The starting design is a 64-residue minibinder with two helices, modelled against a LytTR family DNA-binding domain-containing protein from Paenibacillus.

Target: MKIPAFKKNSKNDEVTWVDVETDLLILTIRSGDLVIETEDGTFELPNSLDEWAAVLEPYGFERSDRNCIVKLDRIVHHDEEVKLIYFDEKADSKRLSATVSNKRWGRIKEFLKLRRQRD

Starting binder: MLTKEEEEEELKKREKVLIALIKILQKNKKKLESYGKEEEVKELEEIIKETREELKEVRRERRQ

Co-folded model of the target and the binder:
């Protein structure tokens, strides 16, 4: 399913179509705005995080923190000491990283362990 | 294999998701309209139409 997304901090009305199944990696709240990350950039949606939480669950998304939802199957690396997950191979992109709350860390680790066993 | 009760709960959950999704997409459509994005509005209208058809199908399945 493709959705229209708006470029963050753009003066113009530039629209990019984002595929929920393939492109969408991270949804987060920043300064009251719903911000999404893809490999290609940062965009905004005119909706709340909670509105998307229920809709995205069948697409393999899960809440990692109070203000963050992530695509579980797209996590590439994790760092248990700082409780971060990364969506890029080099694990050096702040934009392509997400926090995981202590409460949710165990569940995300278990998912990653099971995926690795599956190959 | 899902039981009949598990299948009904999945359909009920799917119905709620589709209703919520239609509302989300209608809000996105209003924002596209405010920017005068006529072609994008037409494309989103097709997505909304497909979503409404899926909702109808789920409702039919629940009546069986």
């Amino acid at each position: 399913m493709k959705i229209p997304a708006f470029k963050k901090n753009s003066k113009n009305d530039e629209v990019t179509w984002v595929d929920v199944e393939t492109d969408l990696l991270i949804l987060t709240i920043r300064s009251g705005d719903l911000v999404i990350e893809t490999e290609d950039g940062t965009f905004e949606l005119p909706n709340s995080l909670d509105e998307w939480a229920a809709v995205l669950e069948p697409y393999g998304f899960e809440r990692s923190d109070r203000n963050c939802i992530v695509k579980l199957d797209r996590i590439v690396h994790h760092d248990e000491e700082v409780k971060l997950i990364y969506f890029d191979e080099k694990a050096d992109s702040k934009r392509l990283s997400a926090t995981v709350s202590n409460k949710r860390w165990g569940r995300i680790k278990e998912f990653l362990k099971l995926r690795r066993q599956r190959d | 294999m899902l039981t009949k009760e598990e299948e009904e709960e999945e359909l009920k959950k799917r119905e709620k998701v589709l209703i919520a999704l239609i509302k989300i997409l209608q809000k996105n459509k209003k924002k596209l309209e405010s920017y005068g994005k006529e072609e994008e509005v037409k494309e989103l209208e097709e997505i909304i139409k497909e979503t409404r058809e899926e909702l109808k199908e789920v409702r039919r399945e629940r009546r069986q």

The binder's first helix runs from the target's helical E51, W52 and V55, past loop residues P46 and N47, to strand residues P4 and F6. Its connecting loop meets target D13, and its second helix rests against target P4 and W17. All structures and outcomes here are computed predictions; nothing was measured. Substitutions are in the binder, and each mutant is compared with the parent sequence, the best design so far.

## Mutant 1

Problem: Loop residue K37 touches target V15 and salt-bridges to D13, E40 meets target W17, and E9 has no steady partner. Does E9A+K37Y+E40D enhance binding?

Solution: No, predicted binding is about the same. Y37 keeps a hydrogen bond to the target's D13 backbone, and D40 forms one with W17. The salt bridge seems dispensable or compensated.

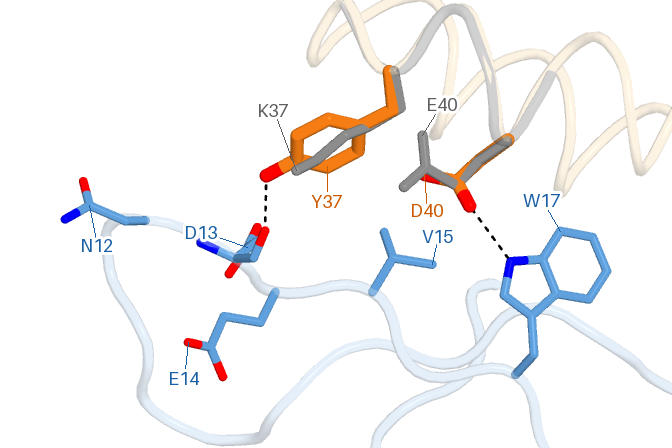
K37Y+E40D near target D13, V15 and W17, with old side chains gray, new ones orange and target residues blue. Dashes in these pictures mark polar contacts in a single prediction; the text follows the consensus of the predictions, so the two can differ.

## Mutant 2

Problem: In the first helix, I24 nestles against target E51, W52 and V55, while N28 touches P46 and hydrogen-bonds to N47. How would affinity compare with I24F+N28S?

Solution: Predicted affinity is far lower, with no reliable placement of the binder. Phenylalanine may be too bulky or serine too small; their effects cannot be separated.

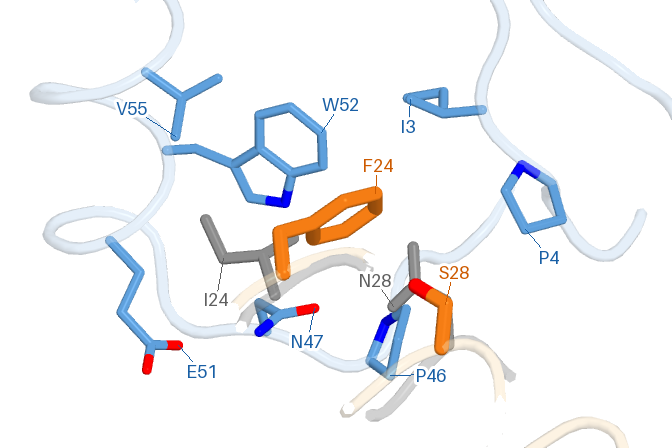
I24F+N28S near target P46, N47, E51, W52 and V55.

## Mutant 3

Problem: A20 grazes target V55, Y35 leans on F6, and K37 pairs with D13. Would A20R+Y35N+K37M make the binder better?

Solution: Probably not; it looks unchanged. R20 reaches target A54, N35 hydrogen-bonds to the N12 backbone, and M37 lies along D13, E14 and V15. These positions appear tolerant.

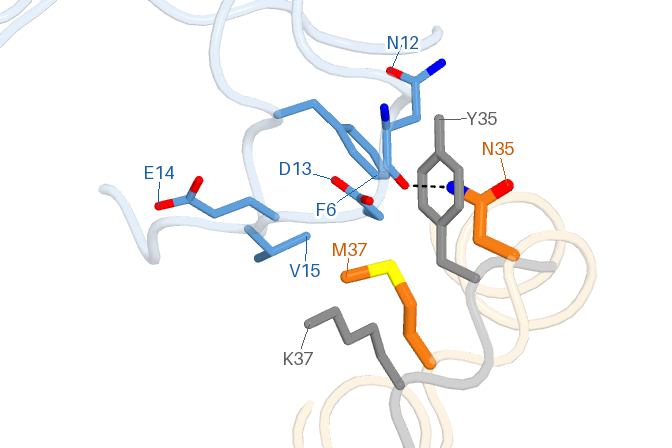
Y35N+K37M near target F6, N12, D13 and V15.

## Mutant 4

Problem: V17 skims target A54 and V55, I24 meets E51, W52 and V55, and L32 covers P4, F6 and V15. Does V17L+I24V+L32Y enhance binding?

Solution: No, predicted binding falls sharply. L17 reaches target V55 and P58, V24 loses V55, and Y32 trades V15 for hydrogen bonds to the P4 and A5 backbone. Tyrosine may fit this nonpolar patch poorly, but no substitution is isolated.

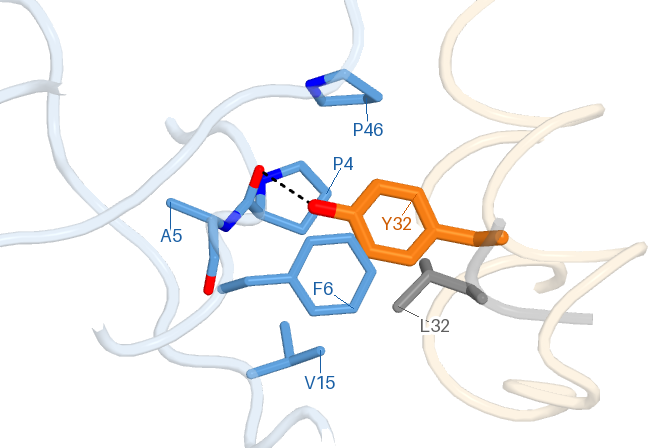
L32Y near target P4, A5, F6 and V15.

## Mutant 5

Problem: In the second helix, E45 has no steady partner and I47 brushes target K2 and W17. How would affinity compare with E45K+I47M?

Solution: Predicted affinity is comparable. K45 finds no partner and M47 only skims target M1, K2 and W17, so both probably contribute little here.

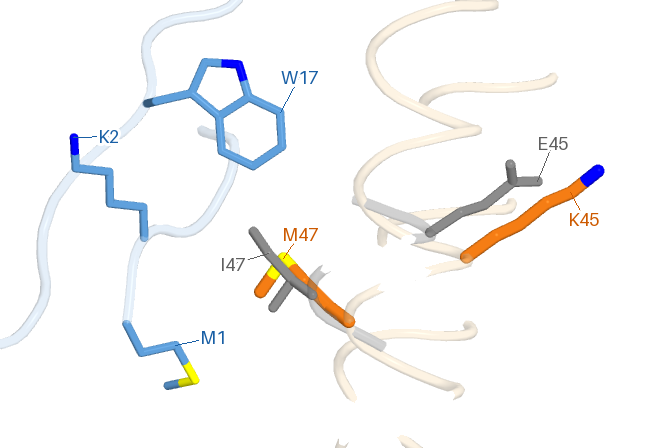
E45K+I47M near target M1, K2 and W17.

## Mutant 6

Problem: I47 lies at the fringe of target K2 and W17. Would I47T make the binder better?

Solution: Probably not; it looks unchanged. The smaller, polar threonine makes no lasting contact, suggesting that isoleucine supplies little.

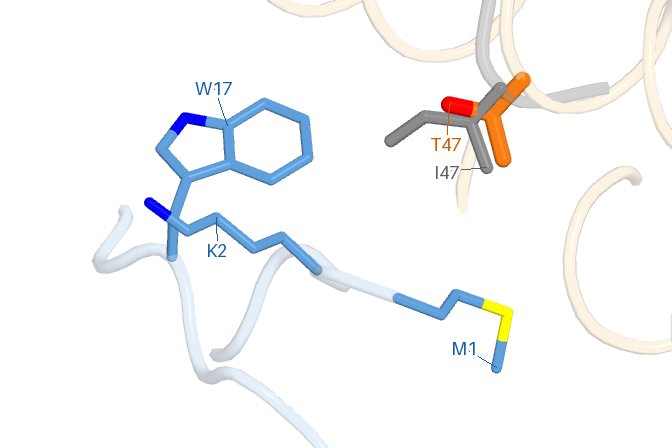
I47T near target M1, K2 and W17.

## Mutant 7

Problem: L25 grazes target I3, and K27 salt-bridges to E51. Does L25M+K27Q enhance binding?

Solution: No, predicted binding is essentially unaltered. M25 loses touch, Q27 hydrogen-bonds to target N47 and E51, and binder K23 takes over the salt bridge, perhaps compensating.

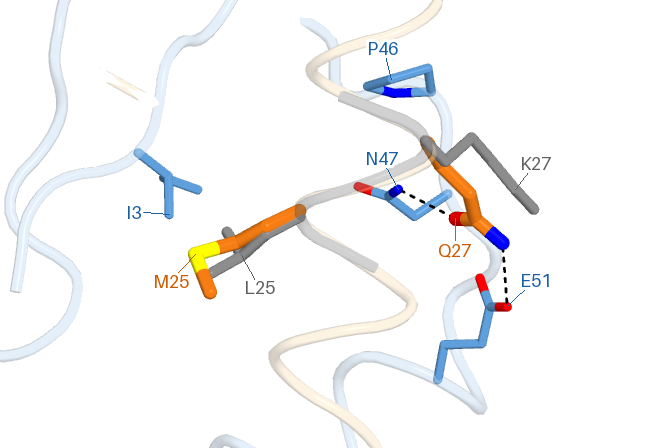
L25M+K27Q near target I3, N47 and E51.

## Mutant 8

Problem: L21 sits against target M1 and V55, K27 pairs with E51, and E43 touches W17. How would affinity compare with L21N+K27Y+E43S?

Solution: Predicted affinity is much lower, and the model finds no convincing complex. Polar asparagine between nonpolar partners is a plausible cause, though the other substitutions may contribute.

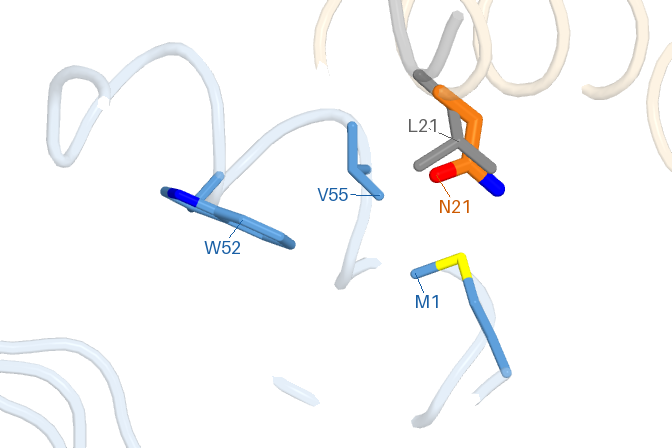
L21N near target M1, W52 and V55.

## Mutant 9

Problem: L32, late in the first helix, covers target P4, F6 and V15. Would L32S make the binder better?

Solution: Probably not; it looks worse. Serine only brushes target P4 and F6, likely leaving this hydrophobic surface poorly covered.

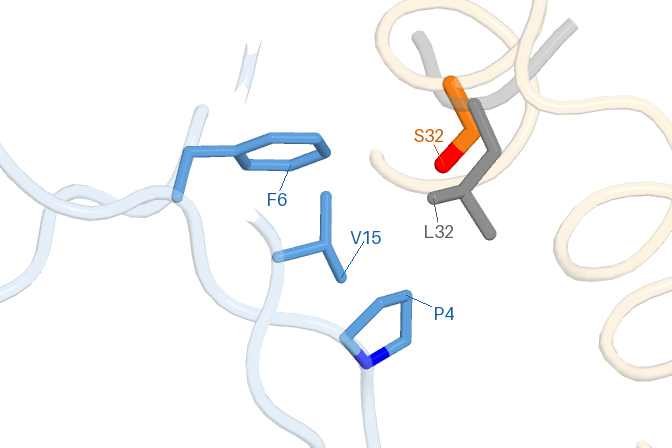
L32S near target P4, F6 and V15.

## Mutant 10

Problem: Again the parent has L32 against target P4, F6 and V15. Does L32A enhance binding?

Solution: No, predicted binding drops steeply. Alanine retains only a faint touch on target F6. Being nonpolar is apparently insufficient without leucine's reach, though the contacts do not clearly explain why alanine fares worse than serine.

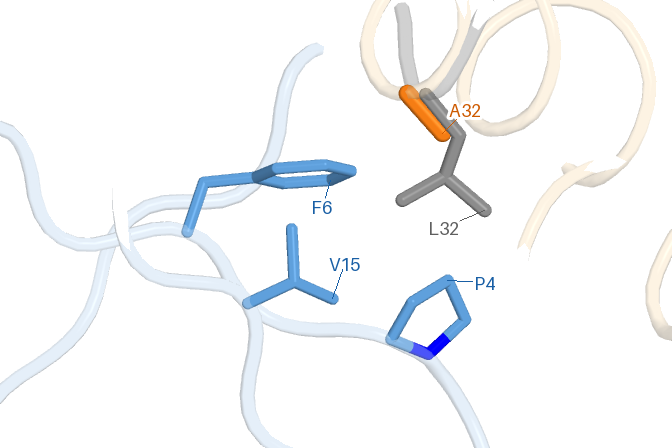
L32A near target P4, F6 and V15.

## Mutant 11

Problem: E43, in the second helix, rests against target W17. How would affinity compare with E43L?

Solution: Predicted affinity is roughly unchanged. Leucine meets the same ring, perhaps adding little to what glutamate's carbon chain provides.

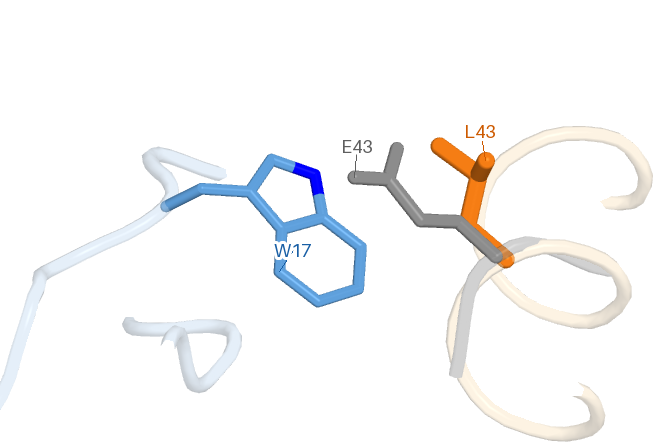
E43L beside target W17.

## Mutant 12

Problem: N28 touches target P46 and hydrogen-bonds to N47. Would N28I make the binder better?

Solution: Probably, yes, and this becomes the parent sequence. Isoleucine gives up the hydrogen bond but contacts target P4, F6, L45 and P46. Burying a branched hydrocarbon among these nonpolar residues likely outweighs the loss.

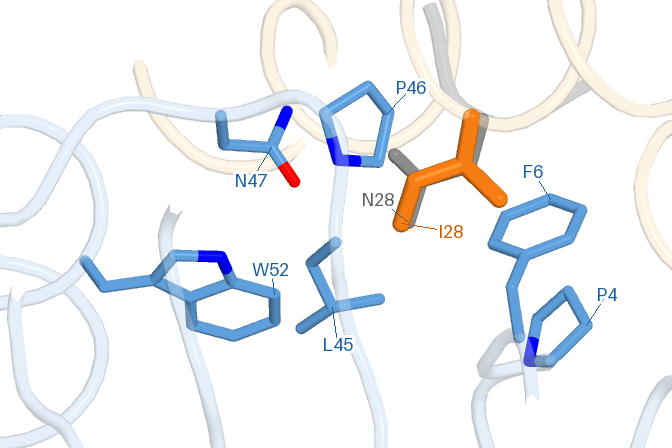
N28I near target P4, F6, L45, P46 and N47.

## Mutant 13

Problem: Y35 now leans on target F6 and D13. Does Y35I enhance binding?

Solution: No, predicted binding is about the same. Isoleucine keeps both partners, so an aromatic ring seems unnecessary.

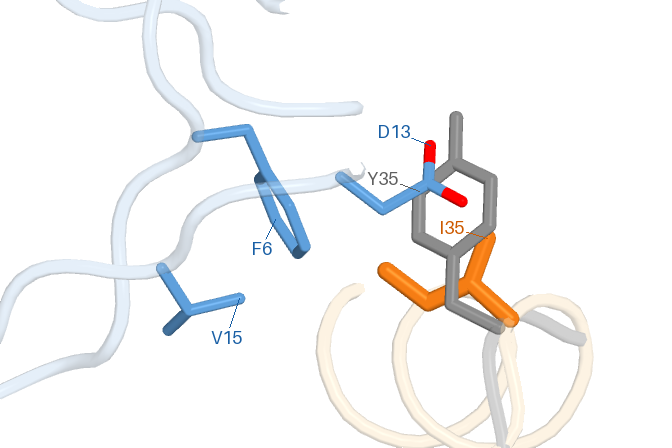
Y35I near target F6 and D13.

## Mutant 14

Problem: K31 lies across target F6 and P46, and E43 meets W17. How would affinity compare with K31R+E43I?

Solution: Predicted affinity is higher, and both substitutions join the parent sequence. R31 keeps its partners and adds a salt bridge to target D33, while I43 stays on W17. Arginine's longer reach may help, but neither substitution is tested alone.

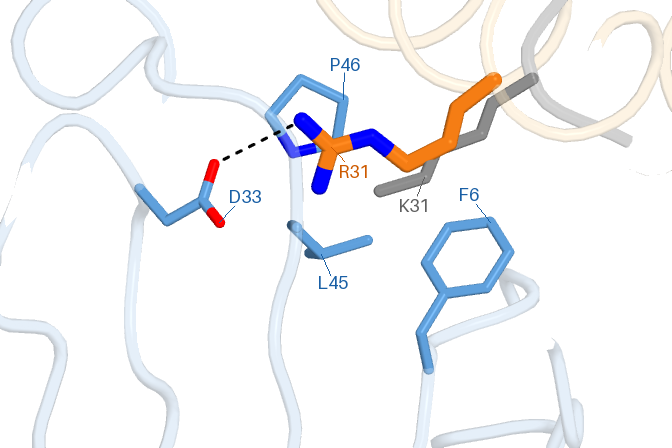
K31R near target F6, D33 and P46.

## Mutant 15

Problem: K13, in the first helix, now has no steady partner, and L44 touches target P4. Would K13P+L44F make the binder better?

Solution: Probably not; it looks far worse. F44 adds target W17, but first-helix contacts with V55, N47 and L45 disappear. Proline may distort that helix, or phenylalanine may wedge it away.

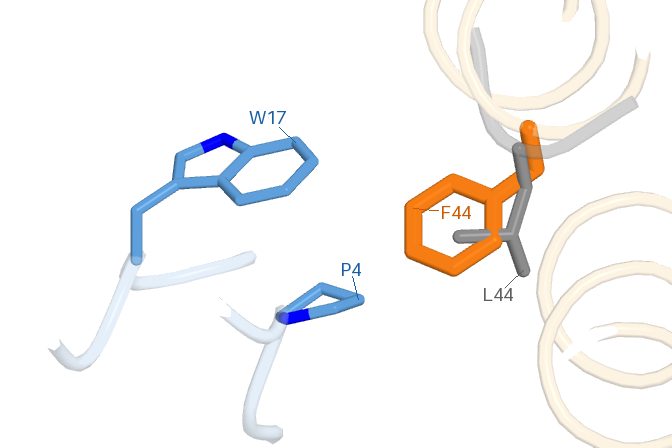
L44F near target P4 and W17.

## Mutant 16

Problem: I24 meets target E51, W52 and V55, K27 touches P46 and hydrogen-bonds to the N47 backbone, and I47 grazes M1 and K2. Does I24V+K27G+I47M enhance binding?

Solution: Yes, predicted binding improves, and all three are kept. V24 adds target N47, G27 makes only faint contact, and M47 settles against M1. Binder K23 gains a backbone hydrogen bond with target N47, and I28 reaches I3. Smaller side chains may let the helix sit closer, though the credit cannot be divided. Valine's failure in mutant 4 thus probably depended on its context.

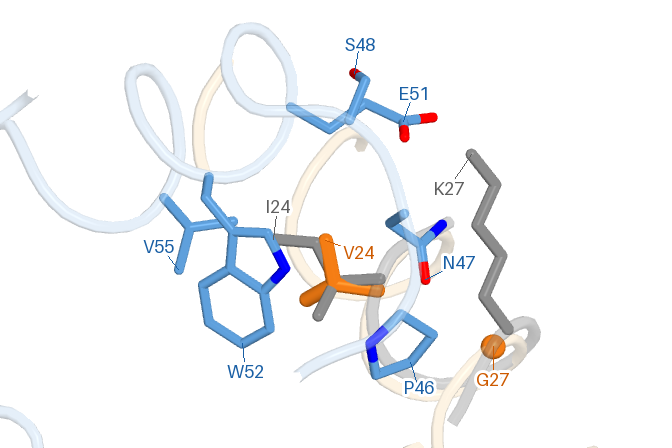
I24V+K27G near target P46, N47, E51, W52 and V55.

## What the target wants

The best design carries I24V+K27G+N28I+K31R+E43I+I47M. It is predicted to bind far better than the start, with a confidently modelled interface.

Final binder: MLTKEEEEEELKKREKVLIALIKVLQGIKKRLESYGKEEEVKILEEMIKETREELKEVRRERRQ

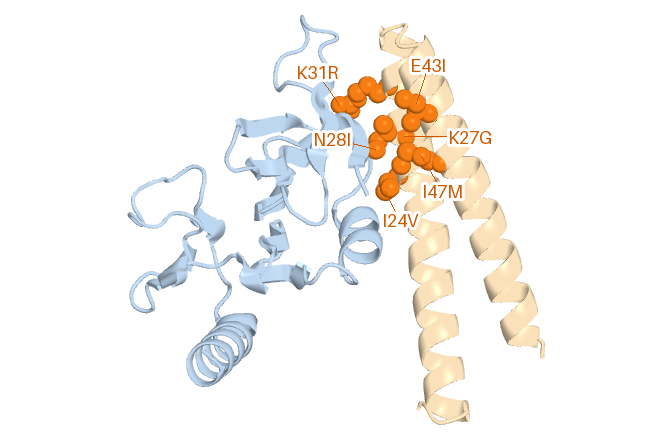
The final complex, with the target pale blue, the binder pale orange and changed side chains as orange spheres.

The predictions favor aliphatic side chains along the binder's first helix. The clearest evidence supports isoleucine at 28 and leucine at 32, covering the target's hydrophobic patch around P4 and F6. Leucine at 21 and valine or isoleucine at 24 extend this face toward target V55.

Arginine at 31 and glycine at 27 are favored only in combination with other substitutions, and the salt bridge to target D33 is absent from the final model. Binder positions 35, 37, 40, 43 and 47 accept varied chemistry.

The predictions argue most directly against shrinking binder L32. Aromatics at 24, 27, 32 or 44, asparagine at 21 and proline at 13 also warrant caution, although each appears only alongside other changes.